# Reading a nanobody interface, one swap at a time

The starting design is a 122-residue nanobody (VHH) modelled against a putative bacterial pterin-4-alpha-carbinolamine dehydratase, which it meets with its CDR3 loop and part of its framework. Nothing here comes from a binding experiment; structures and effects alike are computed predictions.

Target sequence: MTARLAEKTCTPCRGGIPPLTREEAEALLAQAPEWGLMDDAHRIERTFRFRNFVESLAFVQKVGELAESEGHHPDISFGWGYATVSLRTKKIKGLHENDFIMAAKIDPLAPARTGS

Starting nanobody: QVQLQESGGGLVQPGGSLRLSCAASGFTIYDYAMSWVRQAPGEGREWVSSISARSTGTYYDDSVKGRFTIARDNVKNTLYLLMDSLKSDDTAVYYCTTSLPKYSGRNAEPVWGQGTQVTVSS

Computed backbone of the complex, before any changes:
Amino acid sequence: MTARLAEKTCTPCRGGIPPLTREEAEALLAQAPEWGLMDDAHRIERTFRFRNFVESLAFVQKVGELAESEGHHPDISFGWGYATVSLRTKKIKGLHENDFIMAAKIDPLAPARTGS
Amino acid sequence: QVQLQESGGGLVQPGGSLRLSCAASGFTIYDYAMSWVRQAPGEGREWVSSISARSTGTYYDDSVKGRFTIARDNVKNTLYLLMDSLKSDDTAVYYCTTSLPKYSGRNAEPVWGQGTQVTVSS
């Protein structure tokens, strides 16, 4: 797996396939390393931090636009100074490559930050 | 206590080589996927390379493939990045990272080192 996730586009998931195994998910997670691997490798999640509510809302709007263009939608919870983005593929009740493609594309929508 | 500590960065001319180290404590690196990620000033974090749990596979971003080699030393519990043919575009702070189980083991969260600066400049 050598292609960057951020350069791919999401494809429709037809269902009827197993979700990624933990090992497969971990390999893809390496390209979205600020995301956590949740629910026994069935979901990924990242909380983004901002100065105030307006910045959180603006970020959520950007994520929404991306999700519409890719046809793959996260769950989002946000408030003053934060937005938590959660990704999984409902049709297979677990993780799909699309979830990681979305994570890699969502990351640059936040303002550039130094680590930690 | 879980810690990751990078070292081995420095100033090098284009075409030069460096070996980065990431010493881990508080867990056994062999059991987890380990990654190198870099960040240039004012830019987002960019994945560089990963090695799978139990060393079953190595993976590289296309921009470094053929020039960088990821490896681990299980005796020293240390991850390495051997960097050859360095270019100015490789200038960044390099971090090692992994995902470790939190509390119950159902969830894994990222753990990061402090980073080591690599500067490629004539």
């Amino acid at each position: 797996m050598t292609a960057r996730l951020a350069e791919k586009t999401c494809t429709p998931c037809r269902g009827g396939i197993p979700p990624l195994t933990r090992e497969e998910a971990e390999a893809l997670l390496a390209q979205a390393p600020e995301w956590g691997l949740m629910d026994d490798a069935h979901r990924i999640e990242r909380t983004f931090r901002f100065r105030n509510f307006v910045e959180s809302l603006a970020f959520v709007q950007k994520v929404g636009e991306l999700a519409e263009s890719e046809g793959h939608h996260p769950d989002i919870s946000f408030g003053w100074g934060y937005a938590t983005v959660s990704l999984r593929t409902k049709k297979i009740k677990g993780l799909h490559e699309n979830d990681f493609i979305m994570a890699a594309k969502i990351d640059p929508l936040a303002p550039a930050r130094t680590g930690s | 206590q879980v810690q990751l500590q990078e070292s081995g960065g420095g100033l090098v001319q284009p075409g030069g080589s460096l070996r980065l180290s990431c010493a881990a404590s508080g867990f056994t690196i062999y059991d987890y996927a380990m990654s190198w990620v870099r960040q240039a000033p004012g830019e987002g974090r960019e994945w560089v390379s990963s090695i799978s749990a139990r060393s079953t596979g190595t993976y590289y971003d296309d921009s470094v493939k053929g020039r960088f080699t990821i490896a681990r030393d299980n005796v020293k519990n240390t991850l390495y990045l051997l960097m050859d043919s360095l270019k100015s575009d490789d200038t960044a702070v390099y971090y090692c990272t992994t995902s470790l189980p939190k509390y119950s083991g159902r969830n894994a969260e990222p753990v990061w080192g402090q980073g080591t600066q690599v500067t490629v400049s004539s």

Residues are numbered sequentially along each chain, not by an antibody scheme.

CDR3 runs alongside a short target strand, G36 to M38, and the loops at either end. Binder R106 forms backbone hydrogen bonds and salt bridges with target D39 and D40, while binder N107 rests on target M38 and hydrogen bonds to the backbone of D39. Binder A108 pairs its backbone with that of target L37, and binder P110 sits against target E34 and W35.

In the framework, V37 and W112 meet target P33, W112 also touches target E34, and W47 lies against A30 and Q31 of the target's helix. Salt bridges link binder R45 to target E34, and binder E46 and D61 to target R4.

Each round makes one swap in the template, meaning the best nanobody so far, and is judged against it.

## Round 1: S99L

Replacing serine with leucine at CDR3 position 99 is predicted to boost binding. The serine only grazes L29 on the target's helix, whereas the leucine settles against it. A small polar side chain has little to offer a hydrophobic neighbour, so the gain probably comes from burying two nonpolar surfaces together. S99L becomes part of the template.

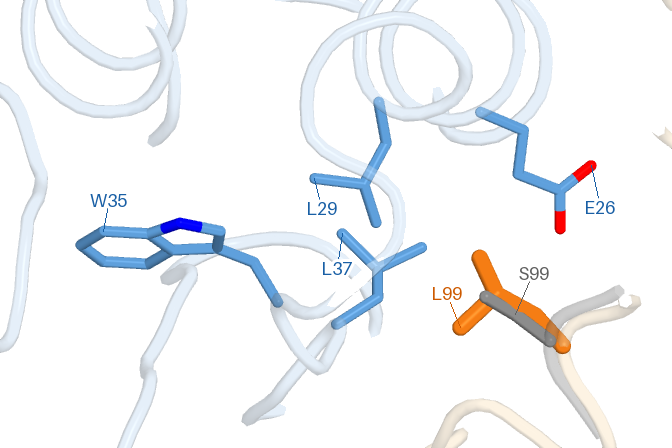
S99L beside target E26, L29, W35 and L37, with the old side chain in gray, the new one in orange and target residues in blue. These views use one predicted model apiece and draw its polar contacts as dashes; a bond that most other predictions lack is treated as absent in the text.

## Round 2: A108W

The CDR3 swap A108W is predicted to be harmless, but no improvement. The backbone hydrogen bond to target L37 survives, and the tryptophan adds a contact with R22 on the target's helix. There is evidently room for a large side chain here, although the extra contact brings no net benefit. The template keeps its alanine.

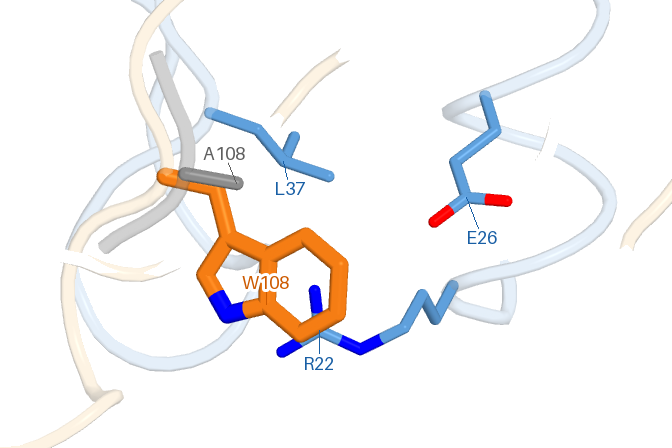
A108W with target R22, E26 and L37.

## Round 3: A33V

A33V, in CDR1, underperforms in silico. In this template the alanine has no consistent contact with the target. The valine reaches target E26, while elsewhere the salt bridge between binder E46 and target R4 disappears.

A branched hydrophobic group is a poor partner for a carboxylate, and its bulk may also nudge the nanobody enough to disturb the other contact. The swap is dropped.

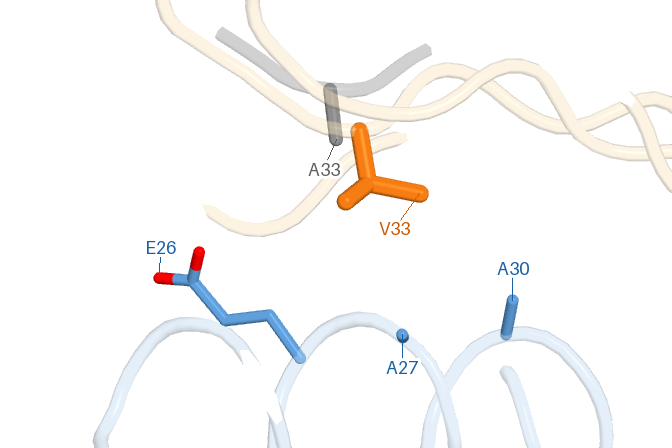
A33V with target E26, A27 and A30.

## Round 4: Y59D

The calculation is essentially indifferent to Y59D in CDR2. The tyrosine leans on target M1, and the shorter, negatively charged aspartate finds no lasting partner. Chain ends are often mobile, which may be why giving up a contact with the target's first residue costs so little. Y59 stays in the template.

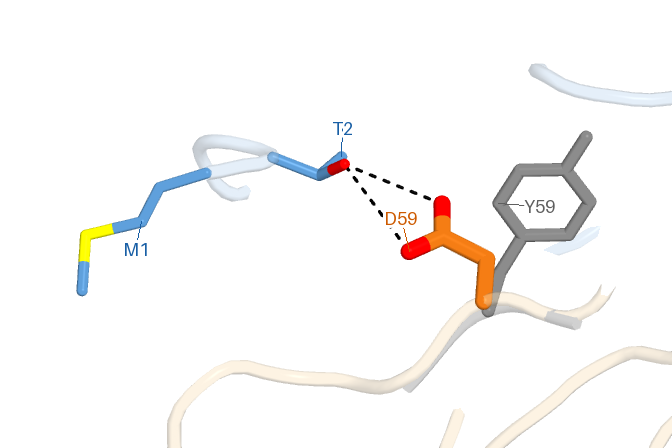
Y59D with target M1 and T2.

## Round 5: R106Y

Putting tyrosine in place of R106 in CDR3 is predicted to diminish binding. The arginine engages target D39 and D40 through both salt bridges and backbone hydrogen bonds. Tyrosine retains only the backbone bond to D40.

Two adjacent aspartates make this target loop a natural home for a positive charge, and the likely problem is that a neutral ring cannot supply one. The template holds on to R106.

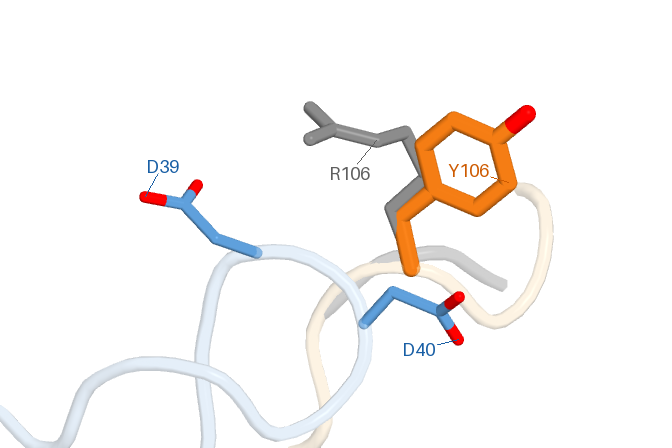
R106Y with target D39 and D40.

## Round 6: P110M

P110M, further along CDR3, is strongly disfavored by the calculation. The proline nestles against target E34 and W35, but with methionine the nanobody cannot be placed reliably, so there are no new contacts to interpret. One possibility is that proline's ring holds CDR3 in a shape that a flexible residue does not maintain. The template is unchanged.

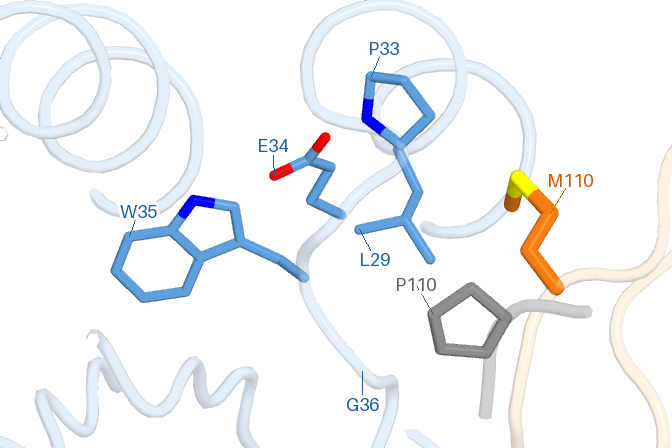
P110M with target L29 and P33 through G36.

## Round 7: P110K

Lysine at the same position, P110K, is predicted to be very harmful. The proline's fit against target E34 and W35 gives way to a complex with no dependable arrangement. A positive charge near E34 might look attractive on paper, but it apparently cannot make up for the missing ring. Proline stays.

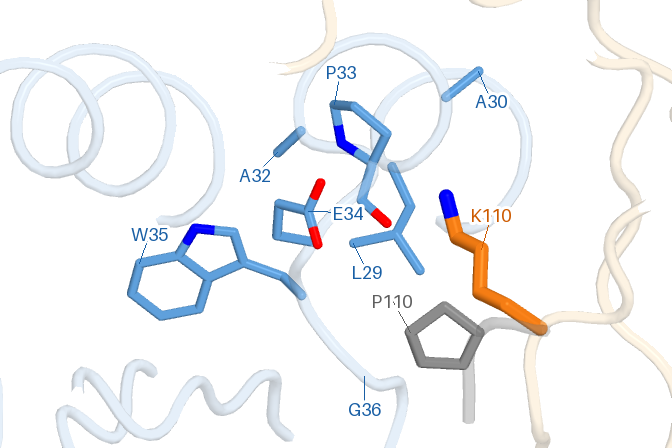
P110K with target L29, A30 and A32 through G36.

## Round 8: P110L

The P110L variant underperforms in silico by a wide margin. Its placement is too uncertain to say what replaces the proline's contacts with target E34 and W35. Leucine preserves nonpolar character but leaves the backbone freer to rotate, which suggests that hydrophobicity alone is not enough here. The swap is not carried forward.

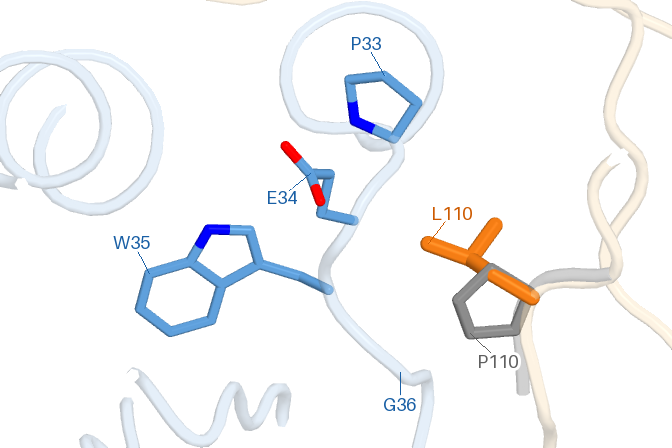
P110L, laid onto the template's pose, with target P33, E34, W35 and G36.

## Round 9: E109Y

Exchanging glutamate for tyrosine at CDR3 position 109 is predicted to be helpful. Both side chains lie against M38 on the target's strand, and the variant also gains a hydrogen bond from binder T56, in CDR2, to target E23.

Methionine generally pairs well with aromatic rings, so tyrosine is plausibly the better match for the same partner. Removing a negative charge near an acidic stretch of the target could help too. E109Y joins S99L in the template.

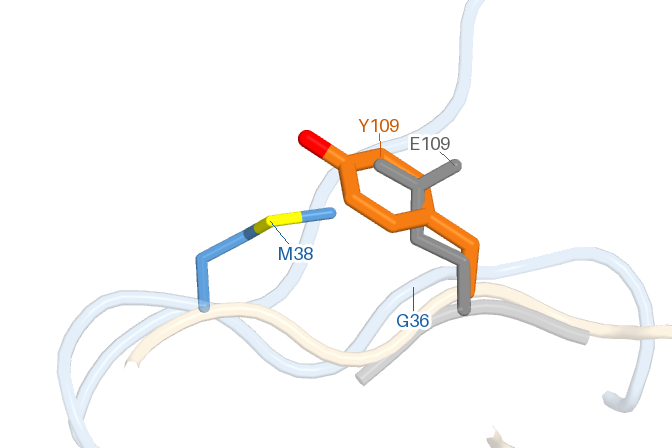
E109Y with target G36 and M38.

## Round 10: T97M

At the base of CDR3, T97M is disfavored by the calculation. Threonine only brushes target P33, and methionine does no more despite its length. Meanwhile, binder T56 loses its hydrogen bond to target E23, and binder W112 loses contact with target E34. The larger side chain may be unsettling its surroundings without adding anything of its own. T97 is retained.

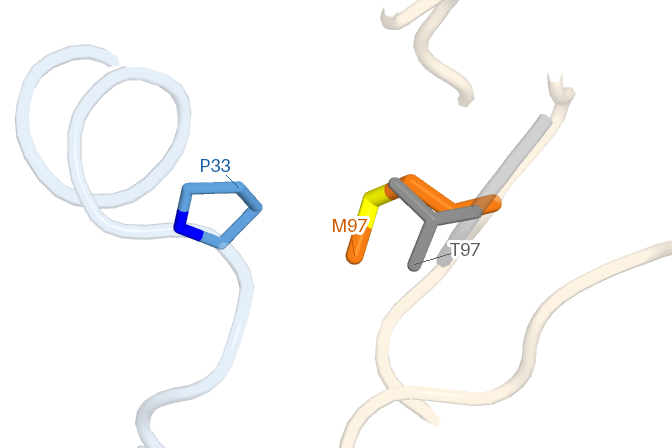
T97M with target P33.

## Round 11: P110G

P110G is predicted to diminish binding sharply. Where proline touches target E34 and W35, glycine makes no persistent contact, and the hydrogen bond from binder T56 to target E23 is lost as well.

Glycine has no side chain to clash, so excess bulk cannot be the whole explanation at this position. It removes both contact surface and backbone restraint, and either could matter. The template keeps P110.

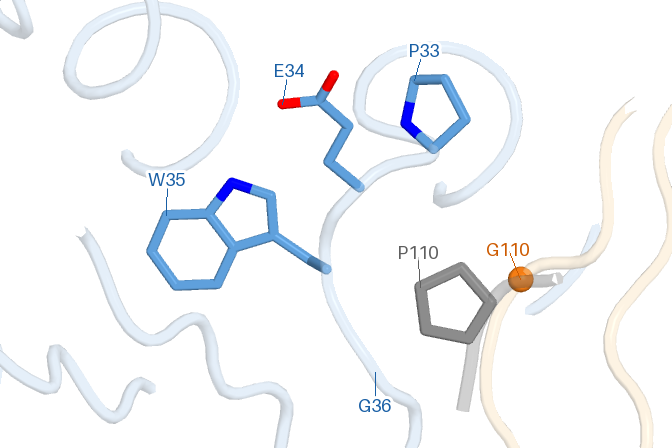
P110G with target P33 through G36.

## Round 12: P110W

With P110W, the nanobody heavily underperforms the template in silico. The tryptophan spreads across target L29, A30, P33 and E34, and hydrogen bonds form to the backbone of target P33 and W35. Binder W112, however, no longer touches target E34.

This is a broader footprint than proline's on E34 and W35, so the new contacts alone do not explain the result. They may come at the expense of the loop shape that proline supports. The swap is set aside.

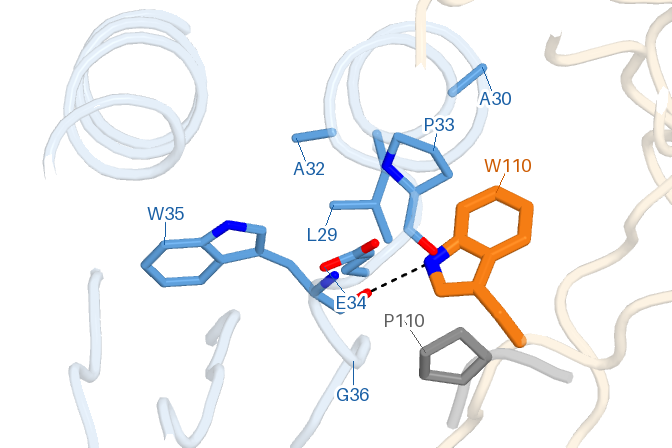
P110W with target L29, A30 and A32 through G36.

## Round 13: A108R

A108R in CDR3 outperforms the template in silico. Like alanine, the arginine makes the backbone hydrogen bond to target L37, and it adds a salt bridge to E26 on the target's helix. It also comes close to the positive charge of target R22, but the attraction seems to outweigh that repulsion.

Since tryptophan makes no real difference here in round 2, charge pairing is a likelier source of the gain than size. The template now carries S99L, A108R and E109Y.

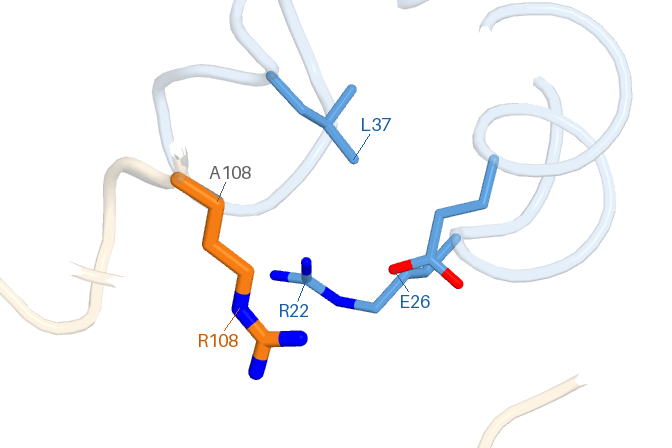
A108R with target R22, E26 and L37.

## Round 14: Y109F

Y109F leaves predicted binding about where it is. Phenylalanine rests on target M38 just as tyrosine does. The two differ only by a hydroxyl group, so that group looks dispensable, consistent with the ring being what suits the methionine. Tyrosine remains in the template.

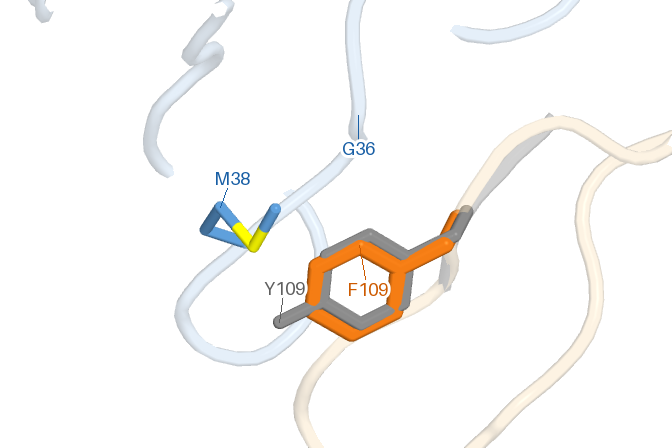
Y109F with target G36 and M38.

## Round 15: N107Y

The calculation strongly disfavors N107Y in CDR3. The asparagine lies against target M38 and hydrogen bonds to the backbone of target D39, whereas the tyrosine variant yields no trustworthy binding geometry. A bulky ring may not fit where CDR3 runs so close to the target's backbone, though there are no reliable new contacts to confirm that. N107 is kept.

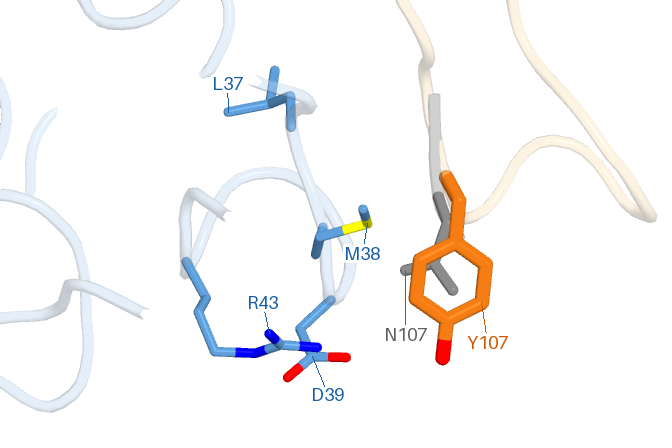
N107Y with target L37, M38, D39 and R43.

## Round 16: P110R

Swapping P110 for arginine is predicted to be severely harmful. The arginine touches target P33 and hydrogen bonds to its backbone, but it does not reproduce the proline's fit against target E34 and W35, and it forms no salt bridge with E34. As with the other replacements here, loss of the compact, rigid ring is a reasonable explanation. The template stands.

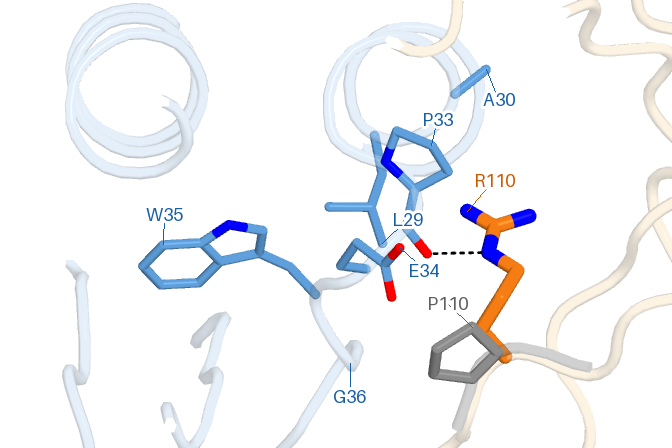
P110R with target L29, A30 and P33 through G36.

## The best design and what this target wants

The top-ranked design is the round 13 template, combining S99L, A108R and E109Y. It far outperforms the starting nanobody in silico, and its interface is predicted with confidence.

Final nanobody: QVQLQESGGGLVQPGGSLRLSCAASGFTIYDYAMSWVRQAPGEGREWVSSISARSTGTYYDDSVKGRFTIARDNVKNTLYLLMDSLKSDDTAVYYCTTLLPKYSGRNRYPVWGQGTQVTVSS

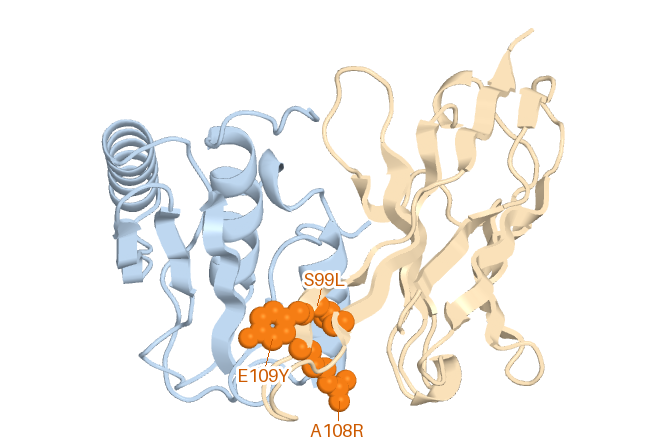
The whole final complex, with the target in pale blue, the binder in pale orange and the side chains that differ from the start as orange spheres.

The predictions favor a CDR3 that hydrogen bonds along the target's backbone at L37, D39 and D40, with side chains matched to the surrounding surface. Arginines suit the acidic spots: binder 106 pairs with target D39 and D40, and binder 108 with target E26. The nonpolar spots favor leucine at binder 99, against target L29 and L37, and an aromatic ring at binder 109, where tyrosine and phenylalanine serve about equally against target M38.

Around that core, the modelled framework covers target A30, Q31 and P33 with binder V37, W47 and W112, and forms salt bridges to target R4 and E34. Binder S52 and T56 in CDR2 meet target E23. None of these binder positions is varied, so their individual weight is unknown.

Above all, the predictions favor keeping proline at binder 110, where every replacement tried, whether tiny, hydrophobic, aromatic or positively charged, fares far worse. They also favor the small polar asparagine over tyrosine at binder 107, and argue against trading the charge at 106 for a ring or adding bulk at binder 33 and 97. Extra contact alone is a poor guide on this surface: the computed gains come from matching charge or hydrophobicity while leaving CDR3's backbone pairing intact.